# Mutations in a minibinder designed against a bacterial acyl dehydratase

The target is a bacterial acyl dehydratase, or possibly one domain of it, and the binder is an 89-residue miniprotein.

Target sequence: MVGKAGEPRTAATPISAARIQLFAAMVRDGNRSYWDAEFARQRWGGLLAPPALLMGWLVPPPWQPGGRPPTASLALRVPLPGTTFINAANVVEFLHPILEGDRLTAIEELVSVSPEKRTRLGAGHFVETLETYRRQDGAVVAMSRNTLFRFTPESLP

Starting binder sequence: SLARYRRRLEARLFRLAVDGDTVTVAALFVRGTVYGDDDDDPFRLAASFPLSPDKLVVIVPETDDPDRPASSFRIFILAADGSLVSEQS

Predicted structure:
Amino acid sequence: MVGKAGEPRTAATPISAARIQLFAAMVRDGNRSYWDAEFARQRWGGLLAPPALLMGWLVPPPWQPGGRPPTASLALRVPLPGTTFINAANVVEFLHPILEGDRLTAIEELVSVSPEKRTRLGAGHFVETLETYRRQDGAVVAMSRNTLFRFTPESLP
Amino acid sequence: SLARYRRRLEARLFRLAVDGDTVTVAALFVRGTVYGDDDDDPFRLAASFPLSPDKLVVIVPETDDPDRPASSFRIFILAADGSLVSEQS
């Protein structure tokens, strides 16, 4: 299973100023990169997609012509006994600014599955995936490395 | 002029528990390296994760110090179109 890549996923729409600014408003982030088109153009080359919303650009709409594409992570598809999970770590490296007008494609790869580990949460396995994000011209703009712990919980009070 | 661009966001050790619209985060949240000397750098905000096929959870730490773990968080659940489903802290 390690080294296996999932199917490419392409965002249903380009990144819009409306979605950028709706997110910024929701989290009360006044950064000029989201609100000042002239500043953002000079600083980044365009209105900046919020870095924290990276994964959100790939969430498909609840309905679309032709049906909704599947979205399940490879980390959850590894045949392991664990009945639950937590996110242990997530690191995103951004190589280029992601801008209004960009349309992203992502490919996920299974990087590693640990041997069984005993933790305070229970016995389980760490599962590491790498998701590579490309813009419309094929350039890699971001790489997201995620570590999930899949486990069977110990008894709780 | 060749621009060098490297930015990093990091979140560490957290658990998401979902009960309807309620999300509980039980984690130490550590933000990683931000390359640049601008206090307005947008790469200091937070992390997001898929909650379900059609929802995203965004976790915003309630601290101004990116070099220290946050002990409290604002949590937003967003729909696929980016609209707010729920907010908690």
């Amino acid at each position: 299973m390690v080294g296996k890549a999932g199917e490419p996923r392409t965002a249903a729409t380009p990144i819009s100023a409306a979605r950028i600014q709706l997110f910024a408003a929701m989290v009360r982030d006044g950064n000029r990169s989201y609100w000042d088109a002239e500043f953002a153009r000079q600083r980044w080359g365009g209105l900046l997609a919020p870095p924290a919303l990276l994964m959100g650009w790939l969430v498909p709409p609840p309905w679309q012509p032709g049906g909704r594409p599947p979205t399940a992570s490879l980390a959850l598809r590894v045949p392991l006994p664990g009945t639950t999970f937590i996110n242990a770590a997530n690191v995103v490296e951004f190589l280029h600014p992601i801008l209004e007008g960009d349309r992203l494609t992502a490919i996920e790869e299974l990087v590693s599955v640990s041997p069984e580990k005993r933790t305070r949460l229970g016995a389980g396995h760490f599962v590491e995936t790498l998701e590579t994000y490309r813009r419309q011209d094929g350039a890699v703009v971001a790489m997201s490395r995620n570590t999930l712990f899949r486990f069977t919980p110990e008894s709780l009070p | 002029s060749l621009a060098r661009y490297r930015r990093r966001l990091e979140a560490r050790l957290f658990r998401l528990a979902v009960d309807g619209d309620t999300v509980t985060v039980a984690a130490l949240f550590v933000r990683g390296t931000v390359y640049g000397d601008d206090d307005d750098d947008p790469f200091r905000l937070a992390a997001s994760f898929p909650l379900s096929p059609d929802k995203l959870v965004v976790i915003v730490p309630e601290t101004d110090d990116p070099d220290r773990p946050a002990s409290s968080f604002r949590i937003f659940i967003l729909a696929a179109d980016g609209s707010l489903v729920s907010e908690q802290s």

The site combines an exposed target strand, from Ile86 to Phe94, with a neighboring surface of helices and loops that includes Phe23, Met26, Val27, Trp44 and Pro51. The binder's first strand pairs with the target strand, while its later strands and loops cover the adjoining surface.

All structures and binding changes described here come from computation, and none has been confirmed by measurement. Each candidate is made from, and compared with, the best design so far, called the template. Mutations always refer to the binder.

## 1. F49H/E87K

In the starting binder, strand residue Phe49 rests against target Asn90, and Glu87, on the last strand, forms a salt bridge with target Arg28. Introducing F49H/E87K is predicted to leave binding essentially intact, and the template is unchanged.

His49 only grazes the target around Met55 and Asn87, and Lys87 finds no stable partner. Neither original contact appears essential, perhaps because an exposed salt bridge gains little over solvation by water.

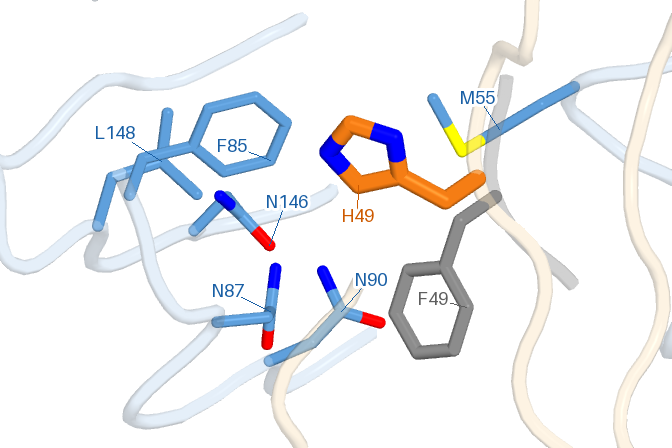
Binder mutation F49H near target Met55, Phe85, Asn87 and Asn90, with the old side chain in gray, the new one in orange and target residues in blue. Only one of the repeated predictions is pictured each time, with dashes for its possible hydrogen bonds; the text follows the consensus of the predictions, so the two can differ.

## 2. L9Y/R15H

Binder Leu9, in the first strand, packs against target Pro51 and Phe94 and makes a backbone hydrogen bond with Val92. Binder Arg15, in the following loop, lies against target Ile86. When L9Y/R15H is introduced, the modelled complex is about as tight as before, so neither mutation is kept.

Tyr9 retains the target's Val92 and Phe94 but gives up Pro51, while His15 only brushes Ile86. Preserved strand pairing and partial hydrophobic packing may account for the tolerance.

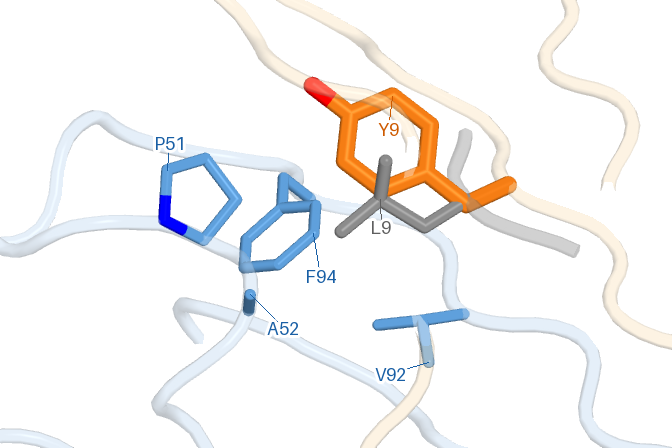
Binder mutation L9Y with target Pro51, Ala52, Val92 and Phe94.

## 3. S48K/G82A

Binder Ser48, on a strand, hydrogen-bonds to the backbone of target Ala52. Loop residue Gly82 lies at the fringe of target Arg19, Leu22 and Met26. When S48K/G82A is introduced into the template, predicted binding declines sharply, and the candidate is dropped.

The binder can no longer be placed reliably on the target, so no new contacts can be assigned. A long, charged lysine may not fit where serine meets the target backbone, or alanine may strain a loop that needs glycine. The two effects cannot be separated.

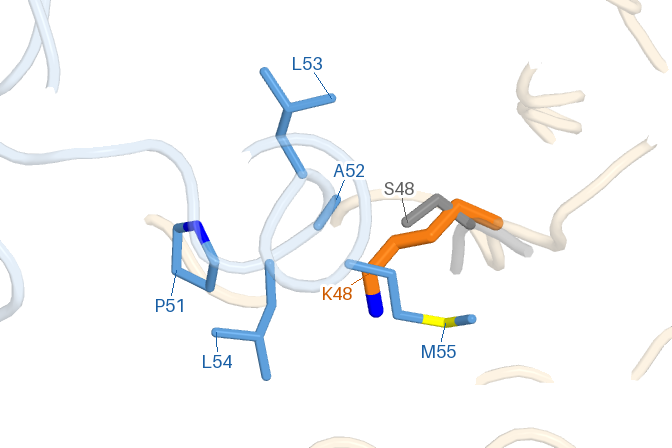
Binder mutation S48K beside the target segment from Pro51 to Met55.

## 4. F14L/D41N

Binder Phe14, ending the first strand, packs against target Asn87, and loop residue Asp41 sits just within reach of target Asn31. Calculations indicate that F14L/D41N is roughly neutral toward complex formation, and the template stays.

Leu14 makes only glancing contact, while Asn41 takes over a backbone hydrogen bond to target Asn31 from binder Asp40. Small gains and losses plausibly cancel.

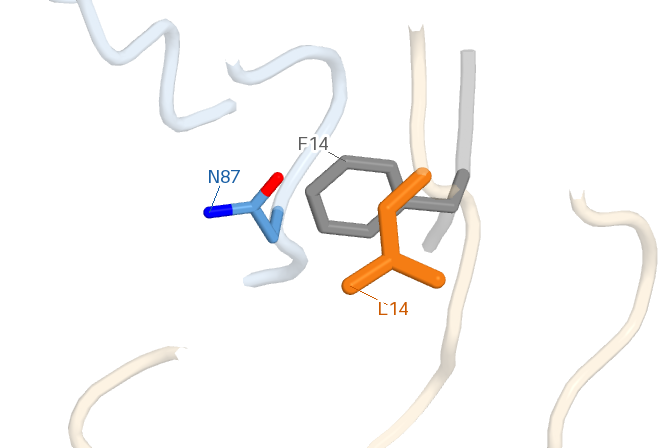
Binder mutation F14L near target Asn87, with the old binder overlaid on the new pose.

## 5. A11H

Binder Ala11 pairs its backbone with target Asn90 midway along the first strand. Following A11H, the complex is predicted to be about equally stable, and the mutation is not retained.

His11 keeps the pairing and adds packing against Asn90. Farther along, however, binder Leu13 loses its backbone bond to target Ala88, and binder Phe14 and Arg15 lose their packing, which may offset the gain.

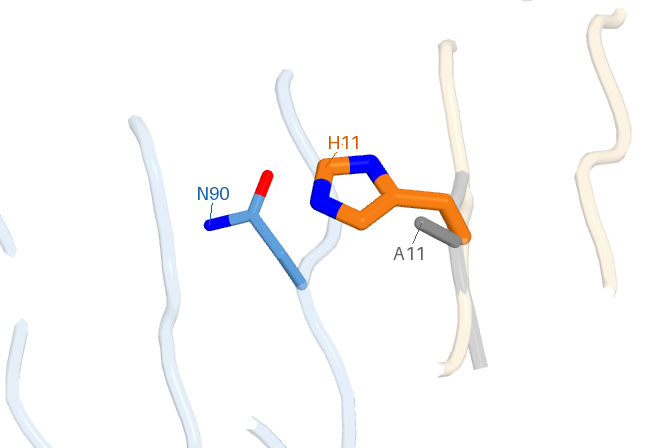
Binder mutation A11H with target Asn90.

## 6. V57A

Binder Val57 lies on a strand and has no persistent contact with the target. Variant V57A shows no appreciable change in predicted affinity, leaving the template as it is.

Ala57 is likewise out of contact, consistent with a side chain that points away from the interface.

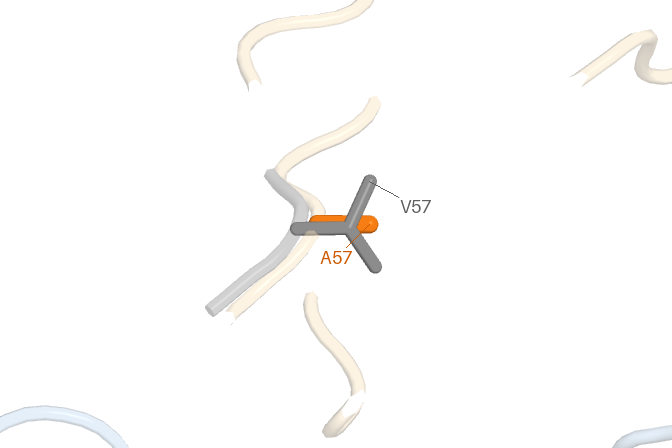
Binder mutation V57A, with no target residue close enough to be drawn.

## 7. Y5A/R15G

Binder Tyr5, in the N-terminal loop, packs against target Trp44 and the stretch from Phe94 to Pro97, while binder Arg15 contacts target Ile86. Introducing Y5A/R15G is predicted to raise binding, and this candidate becomes the template.

Ala5 only skims target Phe94 and Leu95, and Gly15 has no lasting contact. Binder Tyr35 now packs against target Trp44, Leu48 and Pro51, possibly compensating for the missing ring, and glycine may relax the loop after the first strand. Neither mutation can be credited individually.

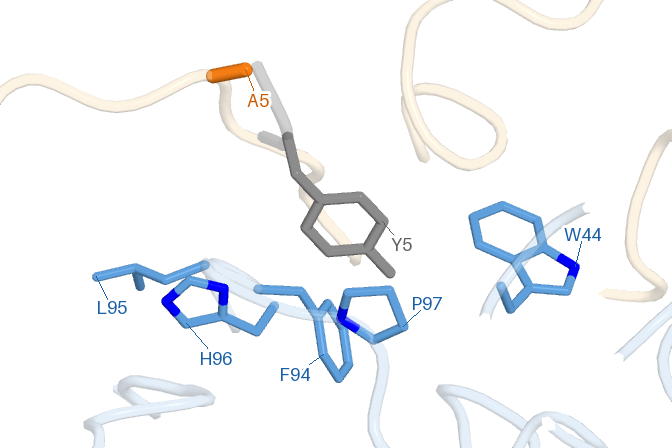
Binder mutation Y5A with target Trp44, Phe94, Leu95, His96 and Pro97.

## 8. R74W/D81E

Binder Arg74, on a strand, hydrogen-bonds to the backbone of target Met26, despite lying near the positively charged Arg28. Loop residue Asp81 is in marginal contact with target Arg19. When R74W/D81E is introduced, the modelled complex is weaker, and both mutations are discarded.

Neither new side chain holds a contact, and salt bridges from binder Arg6 to target Glu93 and from binder Asp38 to target Arg43 disappear. Losing the Arg74 hydrogen bond may outweigh any relief of repulsion, although D81E could also contribute.

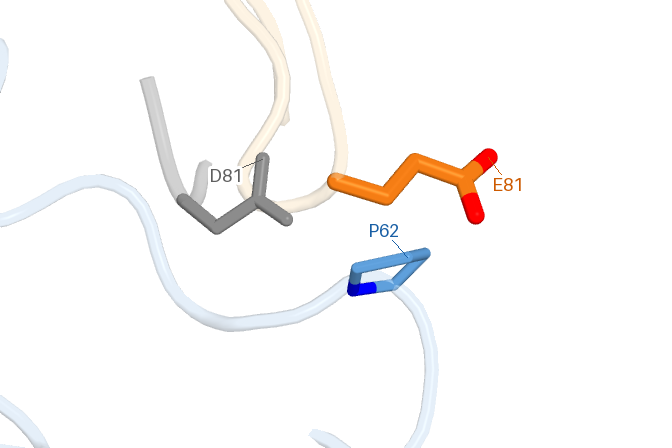
Binder mutation D81E near target Pro62, with the old binder overlaid on the new pose.

## 9. R7Y

In the template, binder Arg7 opens the first strand and engages target Phe94 only through a backbone hydrogen bond. When R7Y is introduced, predicted binding improves, and the mutation is carried forward.

Tyr7 keeps that bond and packs against target Pro51 and Phe94, while binder Tyr35 withdraws from the patch. An aromatic ring probably suits these nonpolar rings better than a charged side chain does.

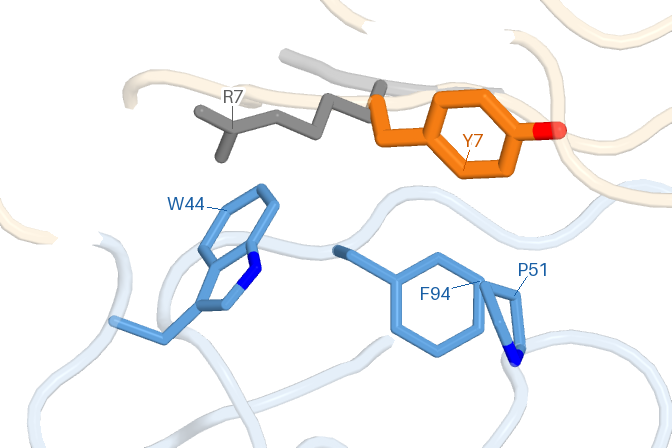
Binder mutation R7Y with target Trp44, Pro51 and Phe94.

## 10. L13D

Binder Leu13, late in the first strand, packs against target Asn87 and pairs its backbone with Ala88. Calculations indicate that L13D disfavors complex formation, so the template keeps leucine.

Asp13 loses both interactions and only grazes target Ala88, and binder Leu9 and Leu16 lose packing too. Aspartate is a poor strand former and costly to bury, so it likely loosens this end of the pairing.

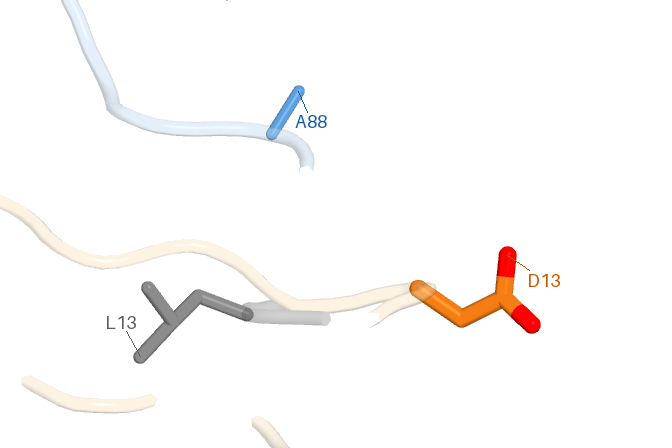
Binder mutation L13D near target Ala88, with the old binder overlaid on the new pose.

## 11. F76R

Binder Phe76 projects from a strand onto Met26 in a target helix. Following F76R, the complex is predicted to be much less stable, and the candidate is set aside.

Arg76 still packs against target Met26 and hydrogen-bonds to its backbone, but binder Arg74 loses its own bond there. This exchange hardly explains so large a loss. The cost may come from placing a charge on a hydrophobic surface, close to binder Arg74.

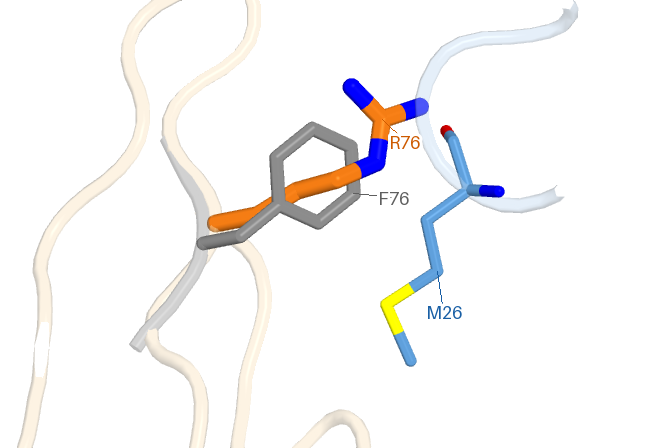
Binder mutation F76R with target Met26.

## 12. A5Y

Binder Ala5 now rests against target Glu93, and A5Y restores the starting residue. This variant shows a gain in predicted affinity and becomes the template.

Tyr5 again packs against target Trp44, Phe94, His96 and Pro97, and binder Asp40 also comes to lie against Trp44. The ring probably covers this patch better than alanine can. Candidate 7 may therefore have owed its gain to R15G, or the preference at position 5 may have shifted once Tyr7 was present.

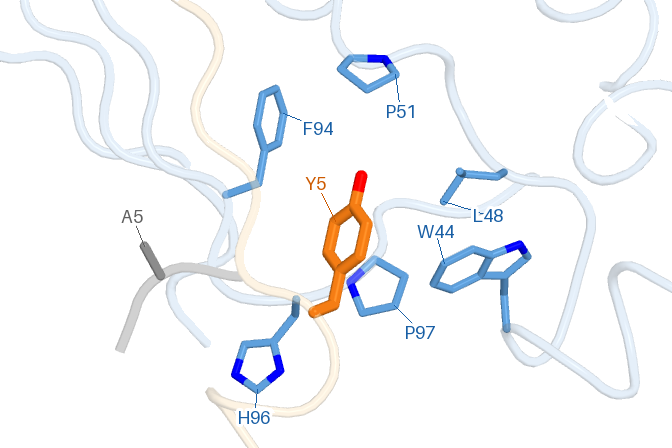
Binder mutation A5Y with target Trp44, Phe94, His96 and Pro97, with the old binder overlaid on the new pose.

## 13. A80S

Binder loop residue Ala80 makes a backbone hydrogen bond to target Arg19 and packs against Val59. Introducing A80S is expected to leave binding largely intact, and the template is unchanged.

Ser80 preserves both contacts, suggesting that the added hydroxyl is accommodated but contributes little.

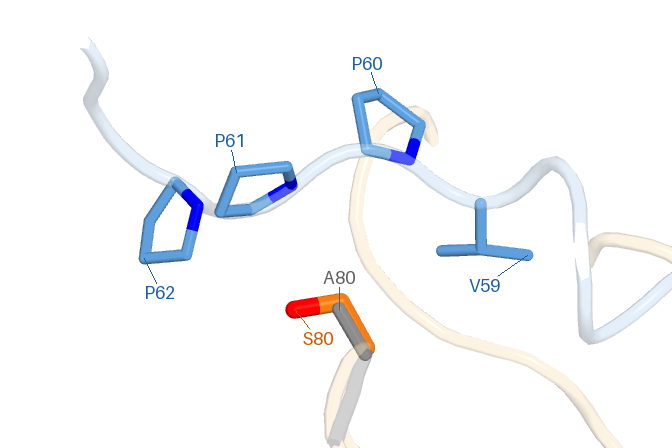
Binder mutation A80S beside target Val59, Pro60, Pro61 and Pro62.

## 14. D40P/A80S

Binder loop residue Asp40 forms a salt bridge with target Arg43 and lies against Trp44, while binder Ala80 contacts target Arg19 and Val59. When D40P/A80S is introduced, the modelled complex is tighter, and both mutations enter the template.

Pro40 gives up the salt bridge but stays against target Trp44, and Ser80 keeps the contacts of alanine. Because A80S alone is neutral on the same template, D40P is the likely source of the gain. Proline may stiffen the loop and offer the tryptophan a better nonpolar partner.

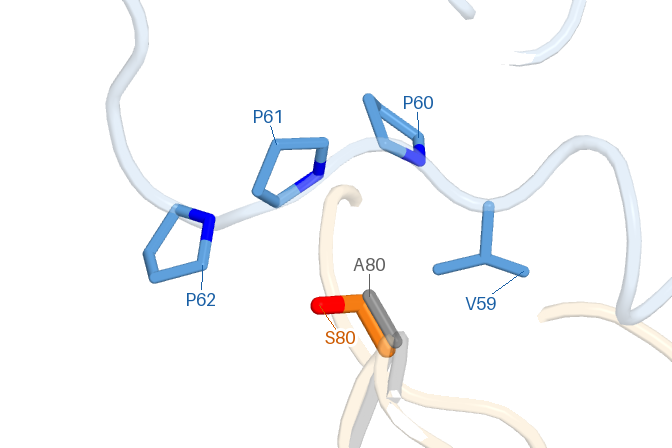
Binder mutation A80S, from candidate D40P/A80S, beside target Val59, Pro60, Pro61 and Pro62.

## 15. F43I

Binder Phe43 reaches from a loop to target Asn31, Tyr34, Leu48 and Pro51. When F43I is introduced into the template, predicted binding declines steeply, and phenylalanine is retained.

Ile43 reaches only target Leu48 and Pro51, and binder Leu2 and Ala3 lose their hold on target Arg43 to Gly45. The shorter, branched side chain probably underfills the pocket despite being hydrophobic.

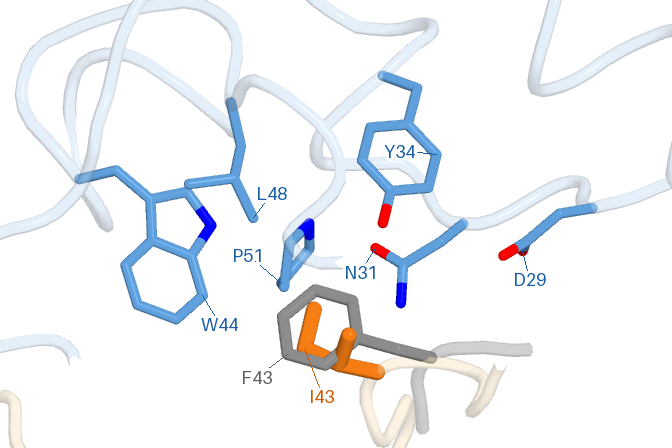
Binder mutation F43I with target Asn31, Tyr34, Trp44, Leu48 and Pro51.

## The final design

Candidate 14 is the best design overall, differing from the start by R7Y/R15G/D40P/A80S. Its interface is modelled with confidence, and its predicted binding is far better than that of the starting binder.

Final binder sequence: SLARYRYRLEARLFGLAVDGDTVTVAALFVRGTVYGDDDPDPFRLAASFPLSPDKLVVIVPETDDPDRPASSFRIFILASDGSLVSEQS

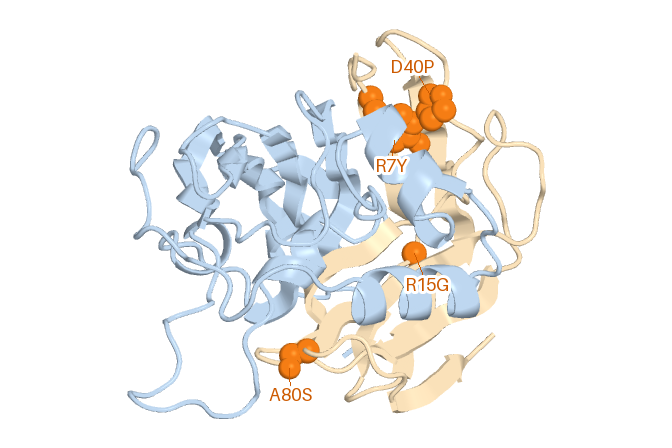
The whole final complex, with the target in pale blue, the binder in pale orange and side chains that differ from the start as orange spheres.

## What the predictions favor for this target

The predictions favor unbroken backbone pairing of binder positions 7, 9, 11 and 13 with target Phe94, Val92, Asn90 and Ala88, with leucine preferred to aspartate at 13. Beside this strand, the target surface of Tyr34, Trp44, Leu48, Pro51 and Phe94 is best covered by rings: binder Tyr5, Tyr7, Phe43 and probably Pro40. Against target Met26, the models prefer the hydrophobic binder Phe76.

Less certain, because they rest on paired mutations, are the preferences for binder Gly15, Ser48, Arg74 and Gly82. Binder positions 14, 41, 49, 57, 80 and 87 tolerate the substitutions tried. The changes to avoid are introducing charge at packed positions such as 13 and 76, shrinking the ring at 43 and, tentatively, enlarging the small residues at 48 and 82.